A binder for this site has to cover exposed hydrophobic side chains on β-strands while satisfying the charges and backbone groups around them, including those of an acidic loop. The target was a DUF3143 domain-containing protein from Synechococcales, and the binder an antibody Fv. All structures and outcomes here were computed, and none was checked by experiment.

Target sequence: MRALETWLADLGAVRSDQDACLWQWSQPLWSAQIRLDQEDLQVIWLQDGATSQRSFPYGLSRLDIEAAMRAGP

Starting design: VH: EVQLVQSGAEVKKPGASVKVSCKASGYTFTSLAIHWVRQAPGQGLEWIGGIRPYNGDAFYRRKFQGRVTMTADTSTSTVYMELSSLRSEDTAVYYCARIESPSRLGFAYWGQGTLVTVSS VL: DVQVTQSPSSLSASVGDRVTITCRSSQSLTVLGILTVLSWYLHKPGKAPQLLIYEASKRASGVPDRFSGSGSGTDFTLTISSLQPEDFATYYCQQSKETPLTFGQGTKVEIK

Predicted complex (target, then binder):
């Protein structure tokens, strides 16, 4: 099992039934679509009727990525 | 069941202000922003702005900046939109609206609309 | 800011006709190749707008399957496969990529 997939599951993200690289991470006030790409983790936040996006290289720590995901949008 | 119920029609003179209310029920009021959209006679839909009840932040379309104020009262689950320095072109039906969920965009829930008429 | 523009502004059609309405965005509405943030609404006089389509192609709950949406990037289409009398309305597209949220100018569909 990939360490990234375990980490996403531990955060409470849910893998898509139709795309194994696509995960949804739902929070009370926003949600995110997360794609495990070859070189980076791609994030789209949905909040307050609009979107924003960022990519995180896999070389970053999981704690730094988690903090950035929670701070953005 | 999610419901947005708005205050009744208003008639105003140019230069006055109007305050329209939108009372929310059927969900956790602080969970999602409430948006305001208007339609002037013979015109299309125009987004005005929105308010985040969970922190009180409002965000406005630039053309309304300085004339619109949105507030939320969490004790009554009600948002307000106040538009000042009214002009005849502000005559419109004003709607409050909400997205379905944080994961689905698009306004699934709408108030019934409030007609604001500005006439001399 | 993102603008969306509809075509045509109005049309007349008969019951049973196939109707096509287009929406063009000034910027791509397909975010990271993953999510397309374009919605379609139906609006009748005296009623609140009704969400028909979200994510360019997904029907909202309770919307008949004669309504379909398609497109990606900057070009989008709403299709009514067989126009019904209750489909007389004005239709709007709306982008959710960024604030200010913006609507197309509307397409009025008249039934003869």
């Amino acid at each position: 099992m990939r360490a990234l997939e375990t980490w996403l599951a531990d955060l409470g993200a849910v893998r898509s039934d139709q795309d194994a690289c696509l995960w949804q991470w739902s929070q009370p006030l926003w949600s995110a679509q997360i794609r495990l790409d070859q070189e980076d983790l791609q994030v789209i936040w949905l909040q307050d009727g609009a979107t924003s996006q960022r990519s995180f290289p896999y070389g970053l720590s999981r704690l730094d990525i988690e903090a950035a995901m929670r701070a953005g949008p | 069941e999610v419901q947005l119920v708005q205050s009744g029609a208003e008639v105003k003179k140019p230069g006055a202000s109007v305050k329209v209310s939108c009372k929310a029920s059927g969900y956790t009021f602080t969970s999602l922003a409430i948006h305001w959209v208007r339609q002037a006679p013979g015109q299309g839909l125009e987004w005005i702005g929105g308010i985040r009840p969970y922190n009180g932040d409002a965000f406005y379309r630039r053309k309304f900046q300085g004339r619109v104020t949105m507030t939320a009262d969490t004790s009554t689950s009600t948002v307000y939109m106040e538009l000042s320095s009214l002009r005849s072109e502000d005559t419109a039906v004003y709607y409050c609206a909400r997205i379905e969920s944080p994961s689905r965009l698009g306004f699934a829930y709408w108030g019934q609309g409030t007609l604001v008429t500005v006439s001399s | 800011d993102v603008q969306v523009t509809q075509s045509p502004s109005s049309l007349s059609a008969s019951v049973g006709d196939r109707v096509t309405i287009t929406c063009r965005s000034s910027q791509s509405l397909t975010v990271l190749g993953i999510l397309t943030v374009l919605s379609w609404y139906l609006h009748k006089p005296g009623k609140a707008p009704q969400l028909l389509i979200y994510e360019a192609s997904k029907r909202a709950s309770g919307v008949p399957d004669r309504f379909s949406g398609s497109g990606s990037g900057t070009d989008f289409t709403l299709t009514i496969s067989s126009l019904q009398p209750e489909d007389f309305a004005t239709y709007y597209c709306q982008q959710s990529k960024e604030t200010p949220l913006t609507f197309g100018q509307g397409t009025k569909v008249e039934i003869k």

Numbering runs sequentially along each chain, without an antibody scheme. At the start, the heavy chain surrounded target Asp48, light-chain CDR-L1 lay across target Ile44, and CDR-L3 paired with the backbone of target Thr51.

## Round 1

Heavy-chain p.Phe59Asn with light-chain p.Leu35Trp was predicted to be very harmful. Phe59 in CDR-H2 had grazed target Asp48, while Leu35 in CDR-L1 had rested on target Ile44 and Leu46. The variant could not be placed reliably. Tryptophan may have been too bulky, but either substitution could have been responsible.

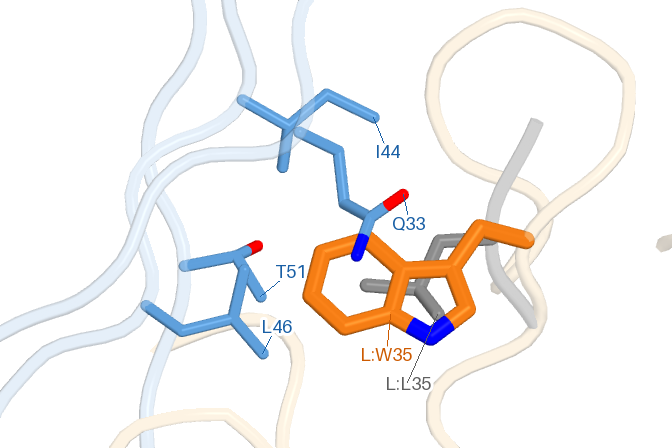
Light-chain p.Leu35Trp, overlaid on the earlier pose, with the old side chain gray, the new orange, and target residues including Ile44 and Leu46 blue. The close-ups each come from a single predicted structure, whose polar contacts are dashed; a bond that most other predictions lack is treated as absent in the text.

## Round 2

Light-chain p.Val37Leu/p.Leu101Phe also came out as very harmful in the prediction. Val37 in CDR-L1 had brushed target Thr51, and Leu101 in CDR-L3 target Gly49 and Ala50. No dependable complex emerged, perhaps because there was little room for larger side chains.

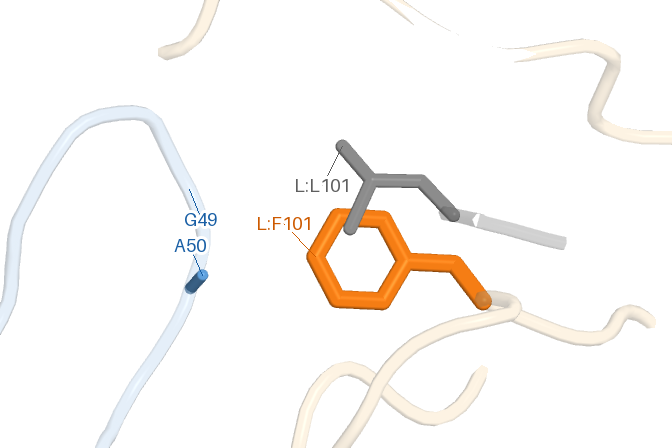
Light-chain p.Leu101Phe beside target Gly49 and Ala50.

## Round 3

Light-chain p.Thr99Tyr was predicted to be helpful and was carried forward. In CDR-L3, threonine had scarcely reached target Ala50. Tyrosine packed against it and hydrogen-bonded to the backbone of target Asp48, so the longer side chain probably closed a gap beside the loop.

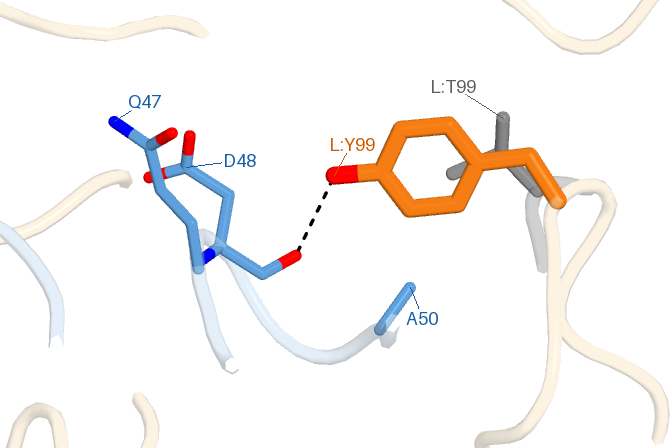
Light-chain p.Thr99Tyr with target Gln47, Asp48 and Ala50.

## Round 4

The prediction for heavy-chain p.Ser31Met was harmless but without benefit, so the best design so far stood. In CDR-H1, methionine packed against target Pro28 and Leu29, which serine had only skimmed. That extra hydrophobic contact brought no evident return.

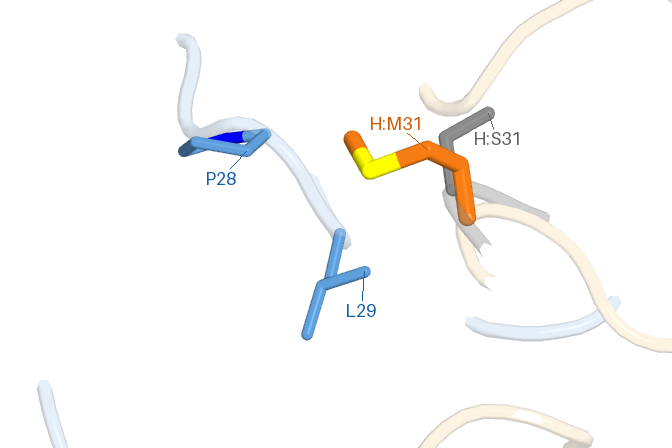
Heavy-chain p.Ser31Met beside target Pro28 and Leu29.

## Round 5

Light-chain p.Ile34Leu/p.Leu35Val was predicted to be harmful and was dropped. Leu34 kept isoleucine's contacts with target Leu22, Arg35 and Ile44 and added Gln33. Val35 still met target Ile44 but lost Leu46. Valine's shorter reach was a plausible cause, though it was not tested alone.

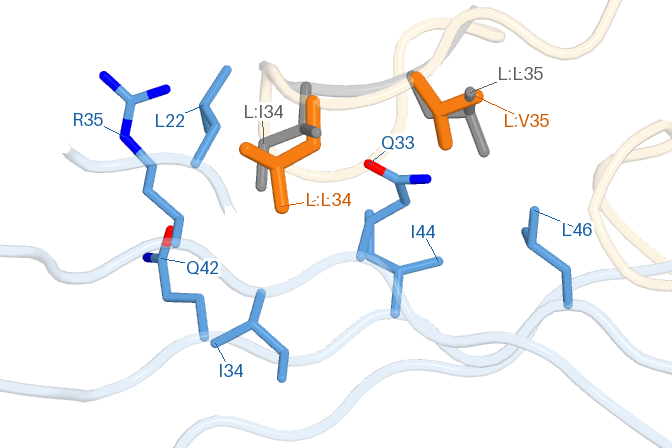
Light-chain p.Ile34Leu/p.Leu35Val with target Leu22, Gln33, Arg35, Ile44 and Leu46.

## Round 6

Together, heavy-chain p.Ser31Asp and light-chain p.Tyr99Phe were predicted to be neutral, and neither was kept. Aspartate, like serine, hardly met target Pro28 and Leu29. Phenylalanine gave up tyrosine's hydrogen bond but packed against target Asp48 and Ala50, suggesting that the ring mattered more than the hydroxyl.

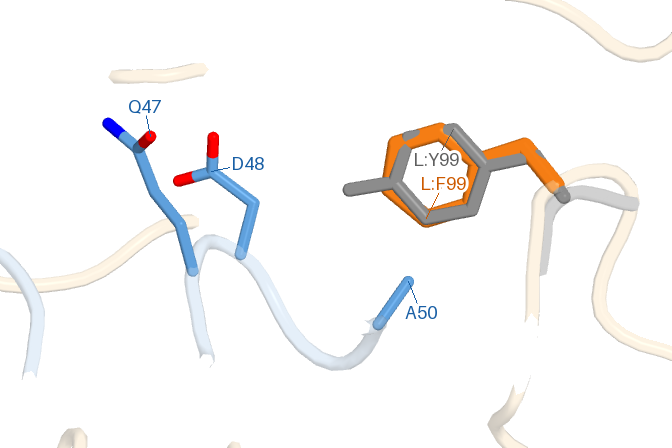
Light-chain p.Tyr99Phe near target Gln47, Asp48 and Ala50.

## Round 7

Light-chain p.Val31Leu/p.Lys97Leu looked harmless in the model, with no gain to carry forward. In CDR-L1, Leu31 kept target Ile44 and traded Gln53 for Thr51. CDR-L3 position 97 still hydrogen-bonded to target Thr51 through its backbone, which probably explained its tolerance of a different side chain.

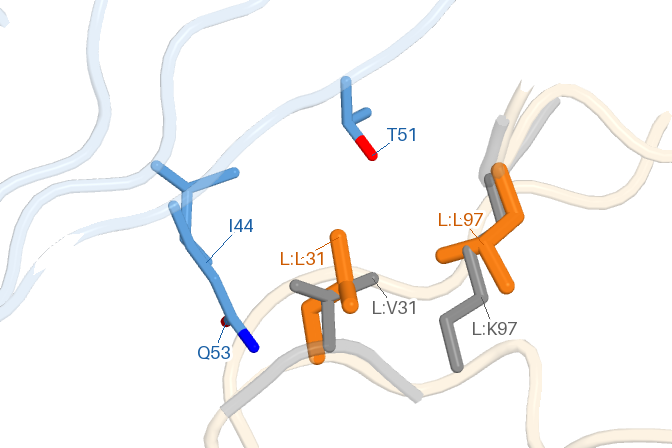
Light-chain p.Val31Leu/p.Lys97Leu with target Ile44, Thr51 and Gln53.

## Round 8

Combining heavy-chain p.His35Tyr with light-chain p.Leu101Glu was predicted to be severely harmful. His35 in CDR-H1 had hydrogen-bonded to the backbone of target Asp48, and Leu101 had lain against target Gly49. The variant's pose was uncertain. Crowding by tyrosine and a negative charge near the acidic loop were both possible causes.

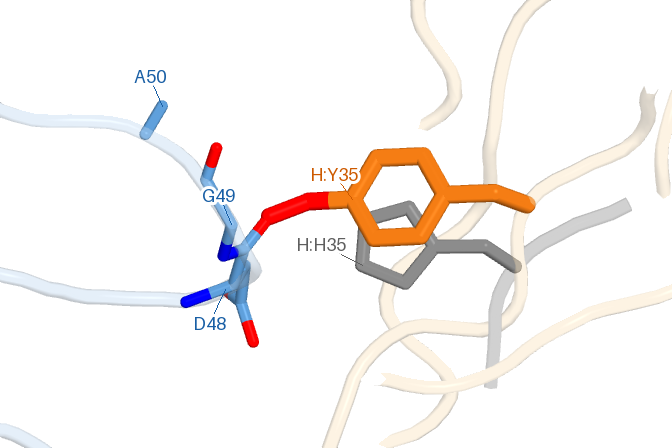
Heavy-chain p.His35Tyr beside target Asp48, Gly49 and Ala50.

## Round 9

Light-chain p.Leu35Met was predicted to be harmless, though no better, and leucine stayed. Methionine lost target Ile44 but held Leu46. Valine had done the reverse, hinting that Leu46 was this position's more important partner.

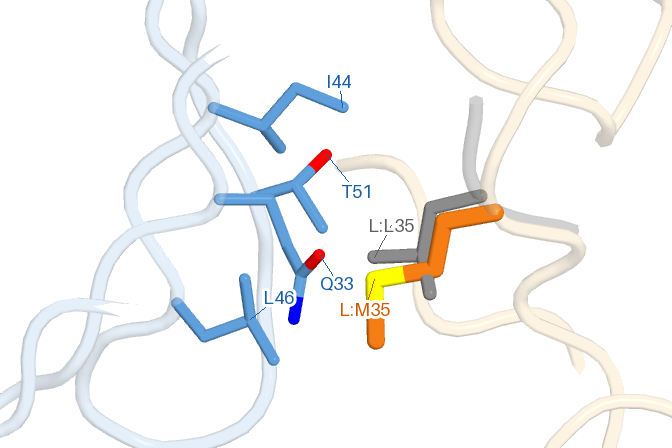
Light-chain p.Leu35Met with target Gln33, Ile44, Leu46 and Thr51.

## Round 10

Heavy-chain p.Ser103Lys with light-chain p.Ile34Thr had a harmful predicted effect. Position 103 in CDR-H3 made only glancing contact before and after. Thr34 retained target Leu22 but lost Arg35 and Ile44, and the contacts of light-chain Leu32 shifted. The smaller, polar threonine may have covered the strands less well.

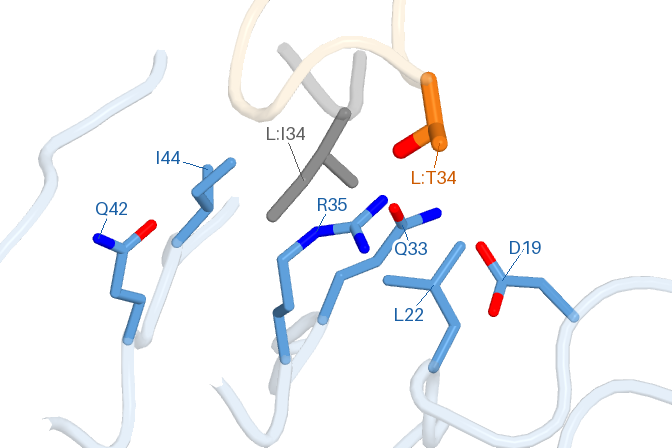
Light-chain p.Ile34Thr near target Leu22, Arg35 and Ile44.

## Round 11

Light-chain p.Val31Ile/p.Leu32Met, predicted to be helpful, entered the best design so far. Both CDR-L1 positions kept target Ile44 and Gln53. Ile31 added target Thr51, while Met32 added target Gln42 and Arg54 and hydrogen-bonded through its backbone to target Arg35. Flexible methionine probably spread further across the strands, although the credit belonged to the pair.

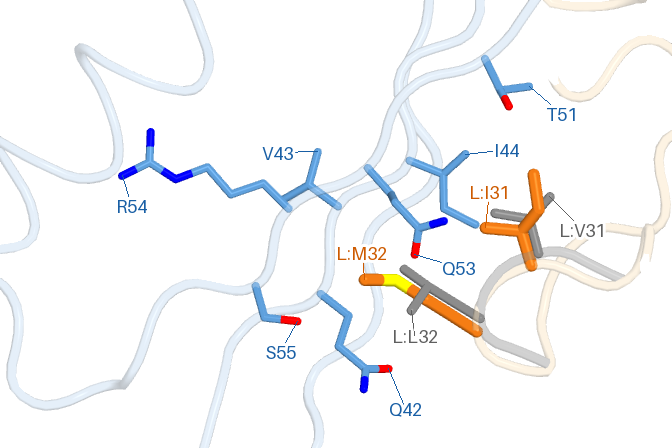
Light-chain p.Val31Ile/p.Leu32Met with target Gln42, Ile44, Thr51, Gln53 and Arg54.

## Round 12

Heavy-chain p.Ser101Lys/p.Pro102Gln was predicted to be helpful, and both CDR-H3 substitutions were kept. Position 101 had no stable target contact in either form. Gln102 preserved proline's packing against target Leu29 and Trp30 and lost a backbone hydrogen bond to target Ser31. It now hydrogen-bonded to the backbones of target Leu29 and Asp48 and to the Asp48 side chain.

Heavy-chain Ile99 and Gln102 also packed against that aspartate, while light-chain Ser96 lost its bond to target Thr51. An amide can both donate and accept hydrogen bonds, which plausibly suited this spot, but a contribution from lysine could not be excluded.

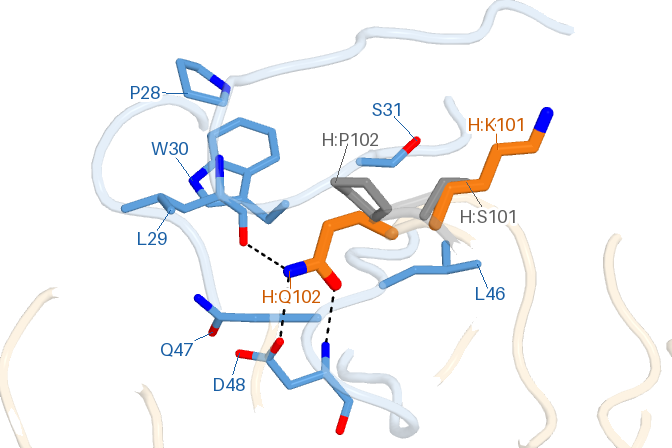
Heavy-chain p.Ser101Lys/p.Pro102Gln with target Leu29, Trp30, Ser31 and Asp48.

## Round 13

On its own, light-chain p.Tyr99Asp was predicted to be very harmful. Aspartate lost the bond to target Asp48 and hardly reached Ala50, and light-chain Lys97 lost its backbone pairing with target Thr51. Removing the ring and setting one carboxylate near another probably both hurt.

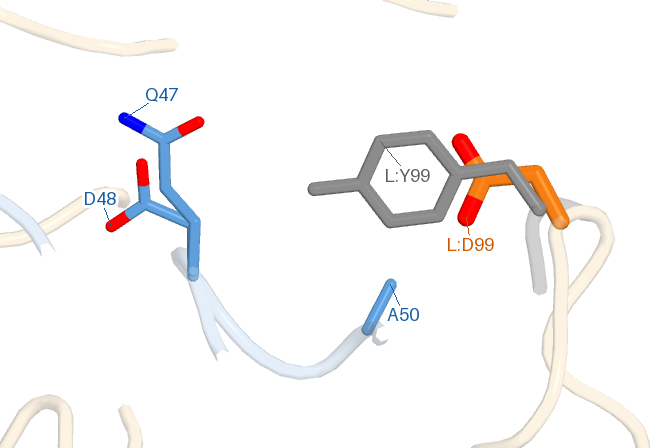
Light-chain p.Tyr99Asp beside target Gln47, Asp48 and Ala50.

## Round 14

Heavy-chain p.Leu105Ser was computed to be harmless, without an advantage, and was not adopted. Leucine in CDR-H3 had covered target Leu46 and Gly49, whereas serine made no lasting contact. The contacts did not explain why that loss was tolerated.

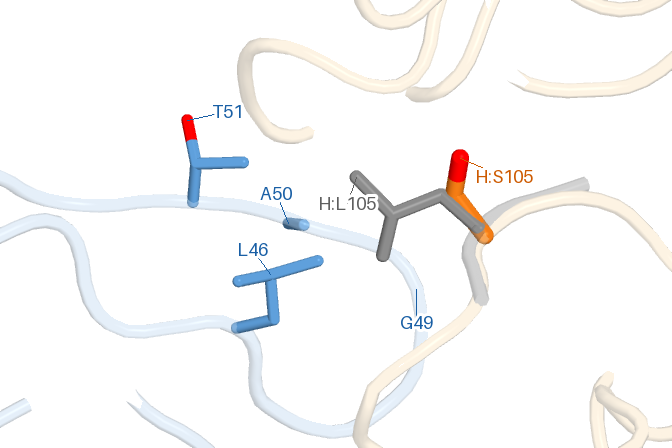
Heavy-chain p.Leu105Ser near target Leu46 and Gly49.

## Round 15

For light-chain p.Gly33Ser the prediction was neutral, and glycine remained. Both residues made the same hydrogen bond from the CDR-L1 backbone to target Arg35, so the small side chain apparently added little.

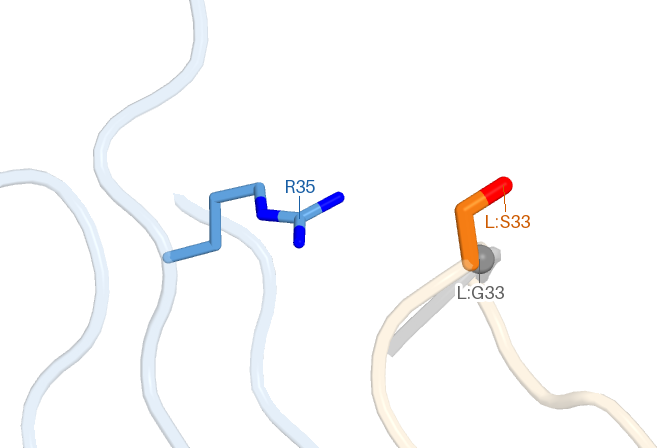
Light-chain p.Gly33Ser beside target Arg35.

## Round 16

Heavy-chain p.Arg52Tyr with light-chain p.Met32Glu was predicted to be strongly harmful. In CDR-H2, tyrosine replaced arginine's salt bridge to target Asp48 with packing alone. Glu32 gained a salt bridge to target Arg35 but lost target Gln42, Ile44, Arg54 and Ser55. The new ion pair seemingly could not offset these losses, whose separate costs were unknown.

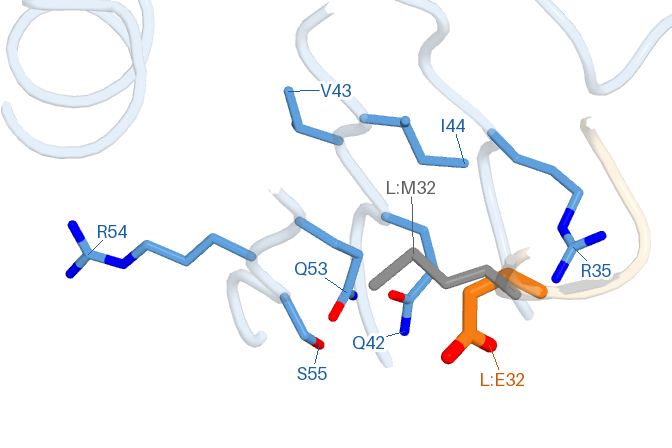
Light-chain p.Met32Glu with target Arg35, Gln42, Ile44, Gln53, Arg54 and Ser55.

## Round 17

Pairing heavy-chain p.Ile99Gln with light-chain p.Tyr99Asp was predicted to be very harmful. In CDR-H3, glutamine exchanged packing against target Asp48 for a hydrogen bond to the backbone of target Gly49. Aspartate again lost tyrosine's hold on the loop. Since it had been very harmful alone, glutamine's own effect remained unclear.

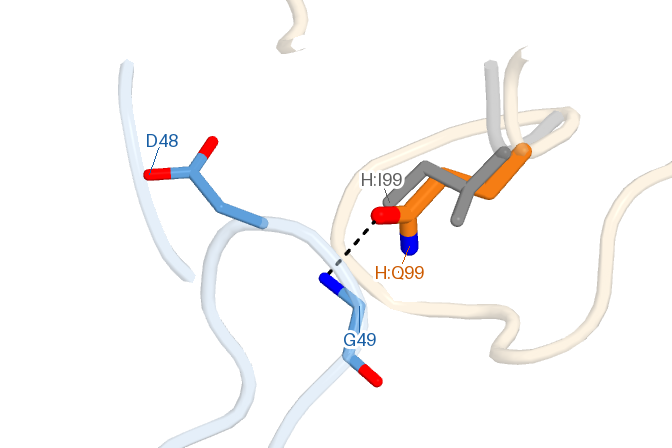
Heavy-chain p.Ile99Gln beside target Asp48 and Gly49.

## The resulting design

The best design overall came from round 12, carrying heavy-chain p.Ser101Lys/p.Pro102Gln and light-chain p.Val31Ile/p.Leu32Met/p.Thr99Tyr. It was predicted to be far better than the start, with a confidently modelled interface.

Final design: VH: EVQLVQSGAEVKKPGASVKVSCKASGYTFTSLAIHWVRQAPGQGLEWIGGIRPYNGDAFYRRKFQGRVTMTADTSTSTVYMELSSLRSEDTAVYYCARIEKQSRLGFAYWGQGTLVTVSS VL: DVQVTQSPSSLSASVGDRVTITCRSSQSLTIMGILTVLSWYLHKPGKAPQLLIYEASKRASGVPDRFSGSGSGTDFTLTISSLQPEDFATYYCQQSKEYPLTFGQGTKVEIK

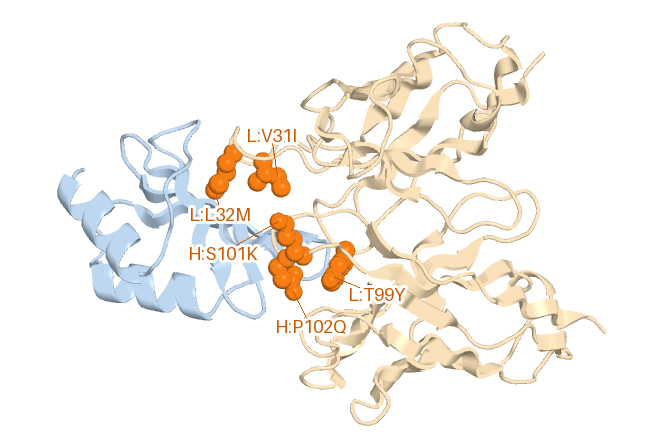
The whole final complex, with the target pale blue, the binder pale orange and side chains differing from the start as orange spheres.

The predictions favored a binder that enclosed target Asp48 with a positive charge at heavy-chain position 52, hydrogen bonds from heavy-chain His35 and Gln102, and an aromatic ring at light-chain position 99. Of these, only the light-chain position was tested alone. Over the strands around target Ile44, they favored hydrophobic side chains at light-chain positions 31, 32, 34 and 35, the last long enough to reach target Leu46. Light-chain positions 33 and 97 worked through their backbones and tolerated the substitutions tried.

The clearest thing to avoid was aspartate at light-chain position 99, beside the acidic loop. Paired substitutions also argued, less certainly, against losing the Asp48 salt bridge, making the CDR-L1 packing residues smaller or polar, and adding bulky rings at heavy-chain position 35 or light-chain positions 35 and 101.